Target, a YdhG-like domain-containing protein from Flavobacterium sp. (possibly a single domain of it): MGHSLYLFQKKKPFCYLAPNHKKGFLDVGFAKGFELKRNQEVLVDENRNTVKTLRYFSIEGIDNEVLIDVISEAKLLYS

Starting binder, a 117-residue nanobody (VHH): QVQLQESGGGLVQAGGSLRLSCKASGITDEDNLMTWYRQAPGKERELVALINYEGSGITVDSVKGRFTISRDNVQNTVYLEMNNLKPEDTAVYYCNALVLENRASYWGQGTQVTVSS

This is the structural model for those sequences.
């Protein structure tokens, strides 16, 4: 069961978090991921046209500075 | 200054229930993501549950149906309601707040949960 949690800006979902415990990762997805100007080298598209994700396989592998920067930029796209 | 304080841990028999609390201070806006993690002895810290400001939460598959995350934005408190506890749930439980306004995340001190068989 693949439930996602959403973060909202002005009542629009701009970011989703989707843990996959069986495969051992957390996806952090961005509906306007292709519009992000920073950190594109760490974003994956999985054959989608607008959405990009950060995929984390461990807590220790999370680069908090990058994560926060991507989320913050994505939120601004909905200002 | 952001501070997180967990409480509600303890010793419980298998099949029992506990409710953990994470009281947050210094977070006043809607730009936060609250998360529960746990760390068992000899293991890496792992994600348990997440909740947004609006109160929509999810739990990982290993605790689905047994754990529920909720929050009270008046009290600035996030809860983890743990039911049907199993010995493998034994861990230190930590809350984390990702606060976008501060461009930072914050950890609490942790609360011990011990489930005896």
């Amino acid at each position: 069961m693949g439930h996602s949690l959403y973060l909202f800006q002005k009542k629009k979902p701009f970011c989703y978090l989707a843990p996959n415990h069986k495969k051992g990762f957390l996806d952090v997805g961005f509906a306007k991921g292709f519009e992000l100007k920073r950190n594109q080298e760490v974003l994956v598209d999985e054959n989608r046209n607008t959405v990009k994700t950060l995929r984390y396989f461990s807590i220790e592998g999370i680069d908090n500075e990058v994560l926060i920067d991507v989320i913050s930029e994505a939120k601004l796209l909905y200002s | 200054q952001v501070q997180l304080q967990e409480s509600g841990g303890g010793l419980v028999q298998a099949g029992g229930s506990l409710r953990l609390s994470c009281k947050a201070s210094g977070i006043t806006d809607e730009d936060n993501l609250m998360t529960w993690y746990r760390q068992a002895p000899g293991k890496e810290r792992e994600l348990v549950a997440l909740i947004n400001y609006e109160g929509s939460g999810i739990t990982v598959d290993s605790v689905k149906g047994r754990f529920t995350i909720s929050r009270d934005n008046v009290q600035n408190t996030v809860y983890l309601e743990m039911n049907n506890l199993k010995p493998e749930d034994t861990a230190v439980y930590y809350c984390n707040a990702l606060v976008l306004e501060n461009r930072a995340s914050y950890w609490g001190q942790g609360t011990q949960v011990t489930v005896s068989s």

The site combines a strand surface, including target Leu5, Tyr6, Leu17 and the adjacent Pro19, with helical residues, including target Ile59, Ile68, Asp69, Ile71 and Lys75. In the starting model, the binder's CDR2 lies against the strands, CDR3 meets the helical part, and CDR1 reaches both. Framework residues also contribute, with binder Tyr37 on target Ile59 and binder Leu47 on target Pro19. Residues are numbered sequentially along each chain, without an antibody numbering scheme.

All structures and outcomes here are computed predictions, and none is a laboratory measurement. Each step mutates the parent sequence, meaning the best design so far, and is compared with it.

Step 1 combines L33I, L50M and L100A. Binder Leu33 in CDR1 rests on target Leu5 and Leu17, Leu50 in CDR2 on target Leu17, and Leu100 in CDR3 on target Ile71. Relative to the parent sequence, the combination is predicted to be detrimental to binding, and it is dropped. The variant has no reliable placement on the target. Three hydrophobic contacts change together, so the loss cannot be assigned to any one of them.

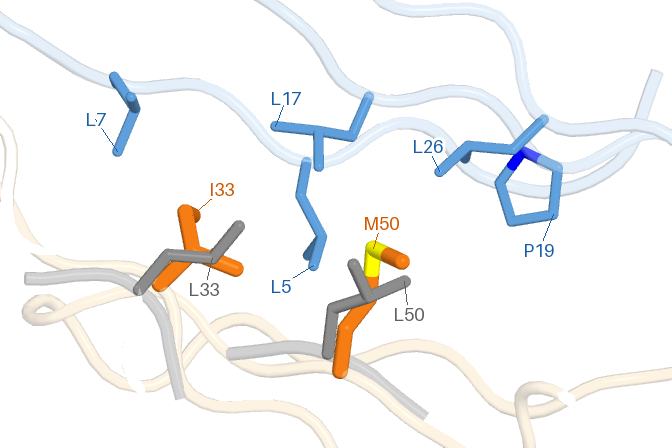
L33I and L50M near target Leu5, Leu7, Leu17 and Pro19, with old side chains in gray, new ones in orange and target residues in blue. The close-ups each come from a single predicted structure, whose polar contacts are dashed; the text goes by what most predictions agree on, which may be fewer bonds.

Step 2 tests N102R, at a CDR3 asparagine that makes no persistent contact with the target. In the model, the variant looks like neither a better nor a worse binder than the parent sequence, which is retained. The arginine also stays clear of the target, so its positive charge presumably has no partner to attract or repel.

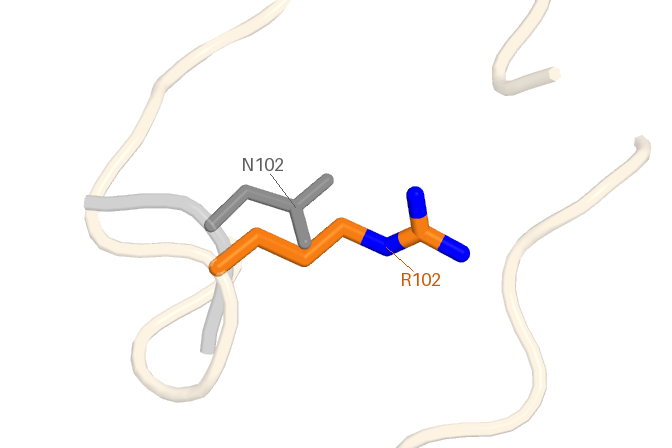
N102R, with no target residue close enough to be drawn.

Step 3 introduces E30D in CDR1, where binder Glu30 has no regular partner on the target. Predicted binding holds, and the parent sequence stays. Asp30 likewise makes no steady contact. Shortening a side chain while keeping its charge probably matters little away from the interface.

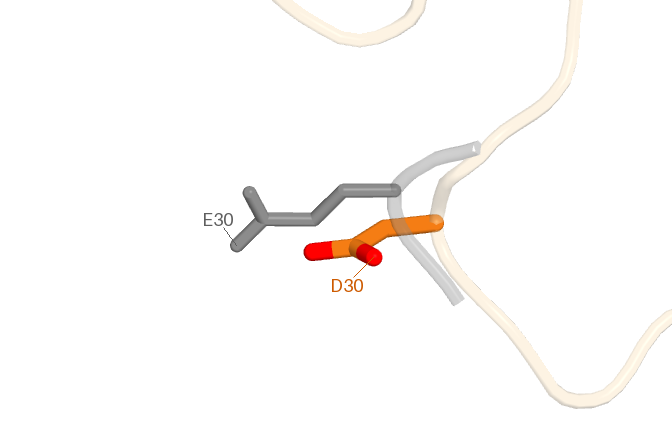
E30D, with no target residue within drawing range.

Step 4 pairs Y53F with A104M. Binder Tyr53 in CDR2 has no lasting target contact, and Ala104 in CDR3 only grazes target Ile68. The computed consequence for complex formation is a loss, and the pair is set aside. No dependable bound pose emerges. One mutation removes a hydroxyl and the other adds bulk, but the contacts do not reveal which matters.

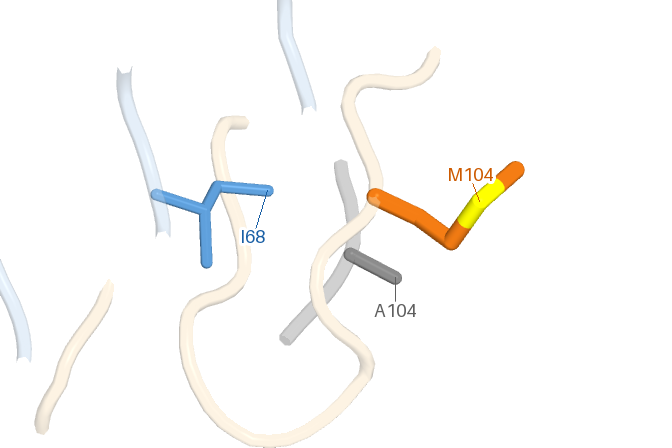
A104M beside target Ile68.

Step 5 makes G57Y in CDR2, where binder Gly57 lightly brushes target Leu5. The modelled interaction loses strength against the parent sequence, so glycine stays. The variant cannot be positioned with confidence. Glycine permits backbone conformations that other residues disfavor, and tyrosine may either distort the loop or find too little room beside the strand.

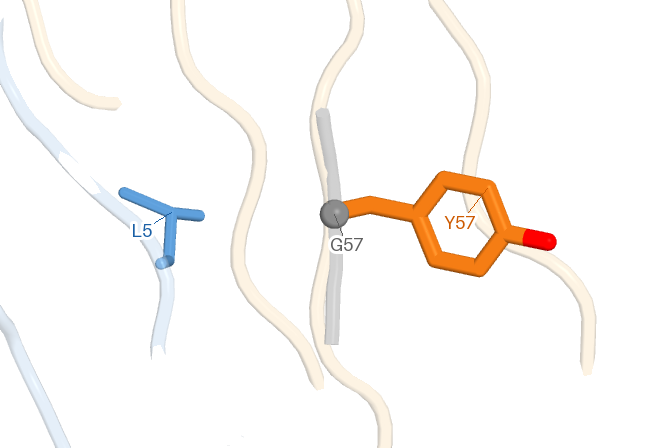
G57Y beside target Leu5.

Step 6 places two tryptophans in CDR2 through L50W and I51W. Binder Leu50 lies on target Leu17, while Ile51 makes marginal contact with target Leu5. The double mutation is predicted to harm binding relative to the parent sequence and is discarded. Its bound arrangement is uncertain. Two neighboring indole rings could crowd the interface or the nanobody's own fold, though neither is tested separately.

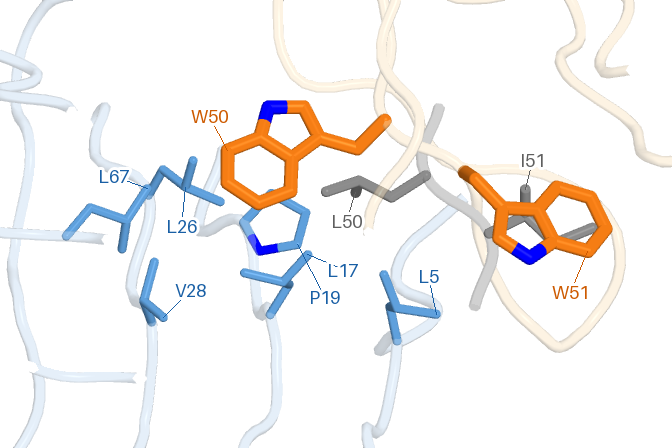
L50W and I51W near target Leu5, Leu17, Pro19 and Leu26.

Step 7 combines L33I, G57Y and L98Y. Binder Leu33 contacts target Leu5 and Leu17, Gly57 skims target Leu5, and Leu98 in CDR3 sits against target Ile68. The variant is expected to be a worse binder than the parent sequence and is not kept. The model does not settle on a pose. G57Y is unfavorable alone and could account for the result, leaving the effects of the other mutations unresolved.

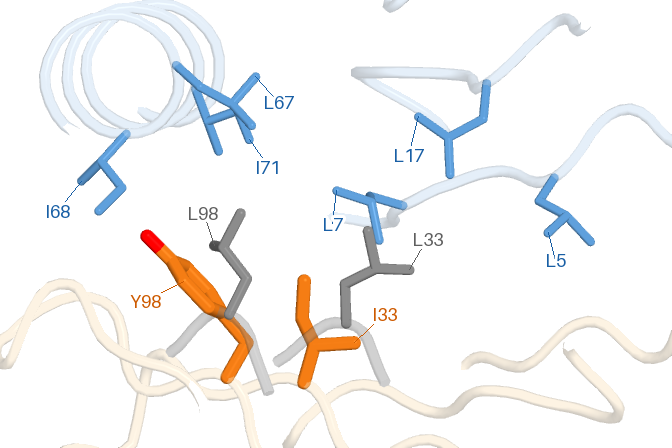
L98Y and L33I near target Leu5, Leu17, Ile68 and Ile71.

Step 8 tests R103K in CDR3. Binder Arg103 lies along target Ile68 and forms a salt bridge with target Asp69. Predicted binding worsens, and arginine is retained. The lysine variant has no trustworthy pose despite keeping the positive charge. Arginine's longer reach and flat guanidinium group, which can donate several hydrogen bonds, may be needed to engage the aspartate while covering the isoleucine.

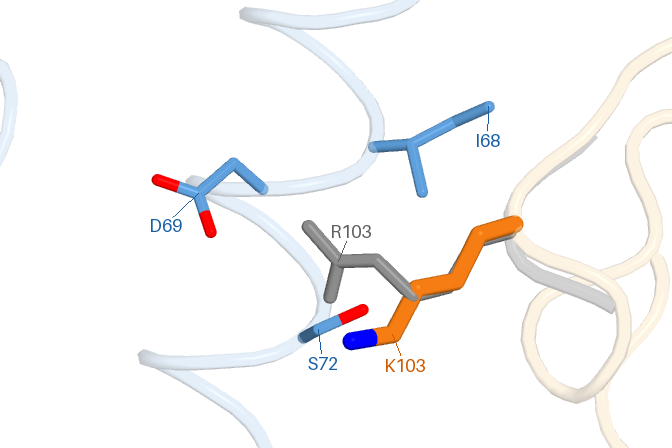
R103K near target Ile68, Asp69 and Ser72.

Step 9 pairs S56M with E101Q. Binder Ser56 in CDR2 only just reaches target Leu5, and Glu101 in CDR3 has no stable contact. The model reports a gain in complex formation, and the variant becomes the parent sequence. Met56 now packs against target Phe8, while Gln101 remains out of contact. A flexible, nonpolar methionine suits an aromatic ring and offers a plausible explanation, but removing the negative charge at position 101 may also contribute.

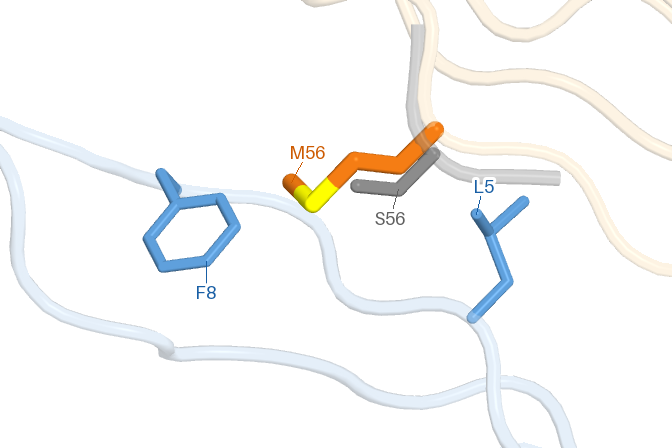
S56M near target Leu5 and Phe8.

Step 10 applies A104M alone, at the CDR3 alanine on the fringe of target Ile68. The predicted interaction gains strength over the parent sequence, and the mutation is carried forward. Met104 still touches Ile68 only lightly, so the contacts do not explain the gain. The result suggests that Y53F was the liability in step 4, although the background now also includes Met56 and Gln101.

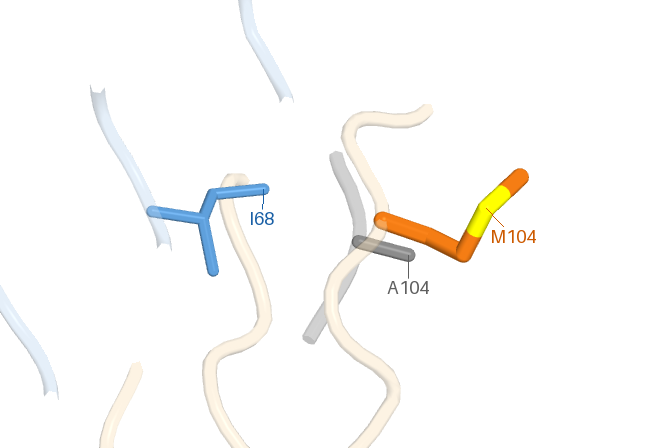
A104M next to target Ile68.

Step 11 combines I58E and L100G. Binder Ile58 in CDR2 nestles among target His3, Ser4, Leu5 and Pro19, and Leu100 covers target Ile71. The pair is predicted to be strongly detrimental to binding, and the parent sequence stands. No credible complex is obtained. Glutamate would bring a charge against nonpolar Leu5 and Pro19, while glycine removes the side chain covering Ile71, so either could be damaging.

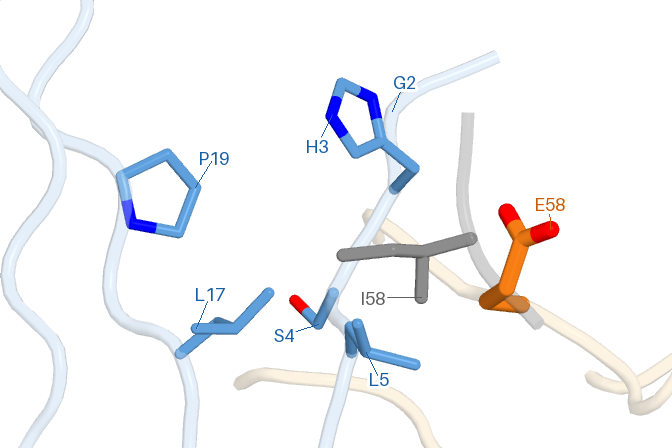
I58E near target His3, Ser4, Leu5 and Pro19.

Step 12 makes R103Y and M104A. Binder Arg103 supplies the salt bridge to target Asp69 and packs against target Ile68, which Met104 also brushes. In the model, the variant looks like a far worse binder than the parent sequence, and it is rejected. Its placement is unreliable. Tyrosine cannot form the salt bridge, and alanine reverses the favorable mutation of step 10, so both probably contribute.

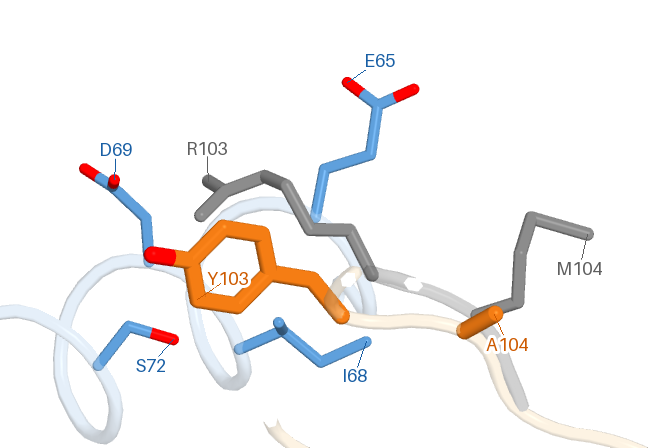
R103Y and M104A near target Glu65, Ile68, Asp69 and Ser72, with the variant superposed on the earlier design's pose.

Step 13 introduces N52Y and T59V in CDR2. Binder Asn52 rests on target Leu5 and hydrogen bonds to the backbone of target Tyr6, whereas Thr59 has no consistent contact. Predicted binding worsens sharply, and neither mutation is kept. The model finds no convincing pose. A bulky tyrosine is unlikely to reproduce the compact amide's backbone hydrogen bond, although an effect of T59V cannot be excluded.

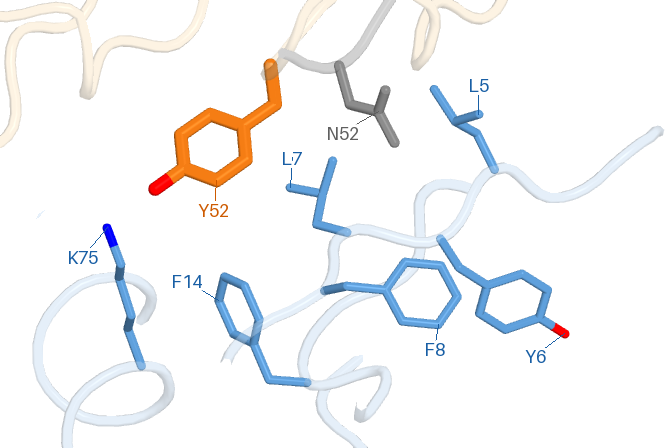
N52Y near target Leu5, Tyr6, Leu7 and Phe8.

Step 14 pairs I58L with L100F. Binder Ile58 contacts target His3, Ser4, Leu5 and Pro19, and Leu100 contacts target Ile71. The computed effect on complex formation is a large loss, leaving the parent sequence unchanged. The bound geometry is no longer well defined. Both replacements remain hydrophobic, which suggests that shape or size matters at one or both positions.

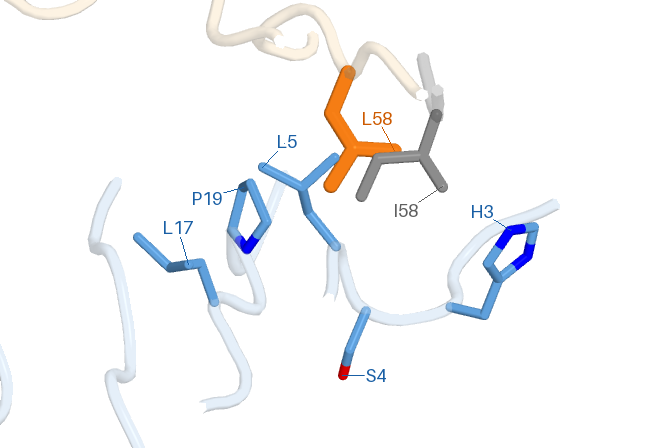
I58L near target His3, Ser4, Leu5 and Pro19.

Step 15 tests L100R alone, replacing the CDR3 leucine that lies on target Ile71. The modelled interaction loses much of its strength against the parent sequence, so leucine stays. No pose is predicted with confidence. Arginine probably makes a poor partner for the nonpolar isoleucine, and its charge may also be unwelcome near target Lys75.

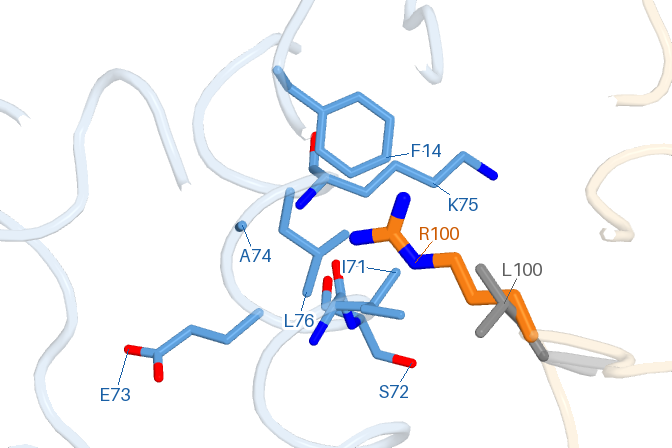
L100R near target Phe14, Ile71, Ser72 and Lys75, with the variant superposed on the earlier design's pose.

Step 16 combines N52G and L98M. Binder Asn52 contacts target Leu5 and the Tyr6 backbone, and in the current parent sequence Leu98 packs against target Leu67 as well as Ile68. The combination is predicted to be highly unfavorable for binding and is dropped. The variant lacks a dependable pose. Glycine removes the hydrogen-bonding side chain, consistent with the reading of step 13, but methionine may also fit the helix less well than leucine.

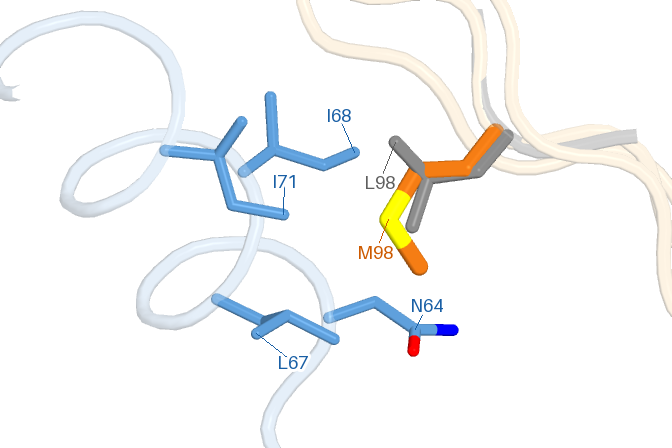
L98M near target Asn64, Leu67, Ile68 and Ile71.

Step 17 applies I58L alone, at the CDR2 position surrounded by target His3, Ser4, Leu5 and Pro19. The variant is expected to be a worse binder than the parent sequence, and isoleucine is retained. Leu58 touches the same residues, but binder Asp31 loses its packing against target Lys75, and binder Leu98 loses target Leu67. Moving the side-chain branch may shift how the whole nanobody sits. The loss is smaller than in step 14, implying that L100F added to the damage there.

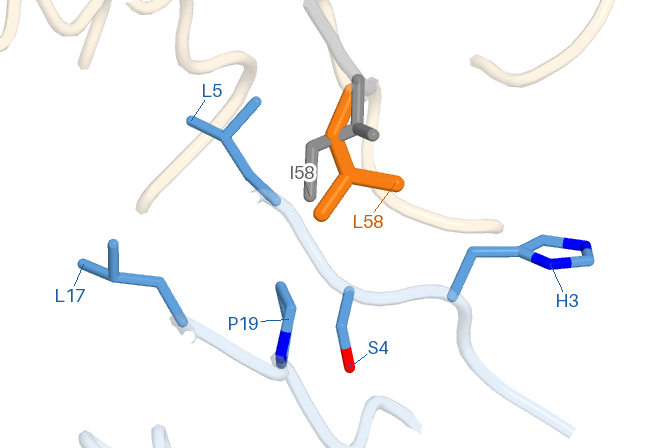
I58L among target His3, Ser4, Leu5, Leu17 and Pro19.

Step 18 combines D31V, L50M and N102R. Binder Asp31 in CDR1 packs against target Lys75 and forms a salt bridge with it, Leu50 now touches target Leu17 and Pro19, and Asn102 has no steady partner. Predicted binding improves, and the variant becomes the parent sequence.

Val31 gives up the Lys75 contacts, Met50 keeps Leu17 and Pro19, and Arg102 makes no lasting contact. Elsewhere, binder Leu33 gains target Leu7, binder Leu98 loses target Leu67, and binder Arg103 comes near the like-charged target Arg38. A small reseating on the strands may underlie the gain, but no single mutation can be credited. N102R was neutral in an earlier background, and the tolerance of Met50 here points toward L33I or L100A as the problem in step 1.

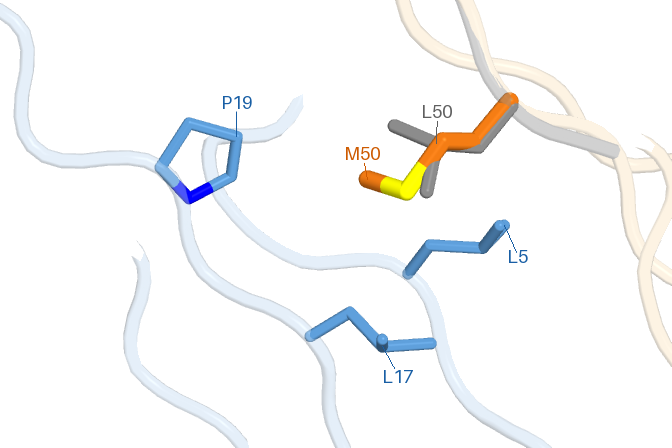
L50M near target Leu5, Leu17 and Pro19.

Step 19 pairs I58F with L98F. Binder Ile58 now lies against target Ser4, Leu5 and Pro19, and Leu98 against target Ile68. The predicted consequence for complex formation is a severe loss, and the parent sequence is retained. The variant has no well-supported pose. Rigid aromatic rings may be too large where branched aliphatic side chains fit, though the two mutations cannot be separated.

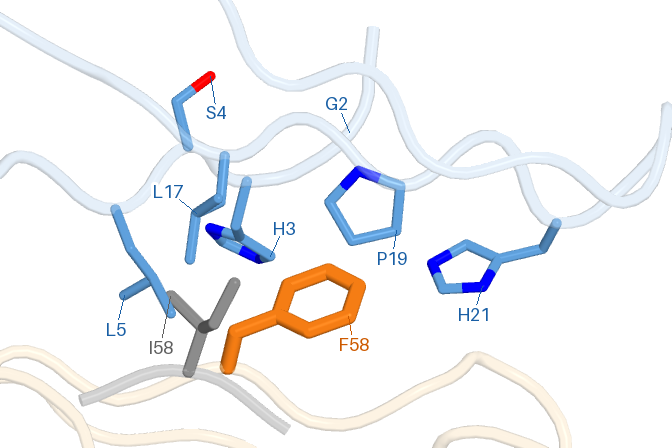
I58F near target Ser4, Leu5, Pro19 and His21.

The best design overall comes from step 18 and carries D31V, L50M, S56M, E101Q, N102R and A104M. It is predicted to bind far better than the starting nanobody, with moderate confidence in the modelled interface.

Final sequence: QVQLQESGGGLVQAGGSLRLSCKASGITDEVNLMTWYRQAPGKERELVAMINYEGMGITVDSVKGRFTISRDNVQNTVYLEMNNLKPEDTAVYYCNALVLQRRMSYWGQGTQVTVSS

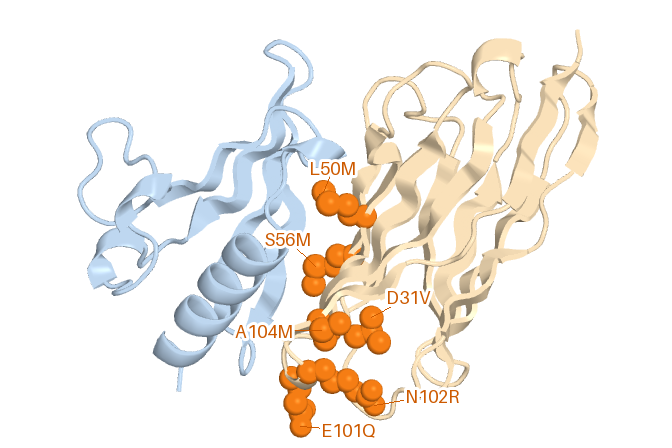
The final complex, with the target in pale blue, the binder in pale orange and side chains that differ from the start as orange spheres.

On the strand side of this target, the predictions favor nonpolar side chains of moderate size. Binder Ile58 suits target Ser4, Leu5 and Pro19 better than even its isomer leucine. Binder Leu33 covers target Leu7 and Leu17, Met50 covers Leu17 and Pro19, and framework Leu47 adds to the packing on Pro19. Binder Met56, alongside Glu54, reaches target Phe8. Within CDR2, the predictions also support keeping Gly57 and the small amide of Asn52, which hydrogen bonds to the target Tyr6 backbone.

On the helical side, they favor binder Leu98 on target Ile68, Leu100 on target Ile71, and Arg103, rather than lysine, pairing with target Asp69. Framework Tyr37 rests on target Ile59, and methionine is preferred to alanine at binder position 104 for reasons the contacts leave open. Binder positions 30 and 102 tolerate the substitutions tried, and the best design does without the salt bridge to target Lys75.

The predictions discourage placing charge at binder position 100 and, on evidence from combined mutations, charging position 58 or stripping the side chains from positions 52 and 100. They also discourage added aromatic bulk in CDR2 and CDR3, since every variant that introduces an aromatic residue is predicted to bind worse, although most carry more than one mutation.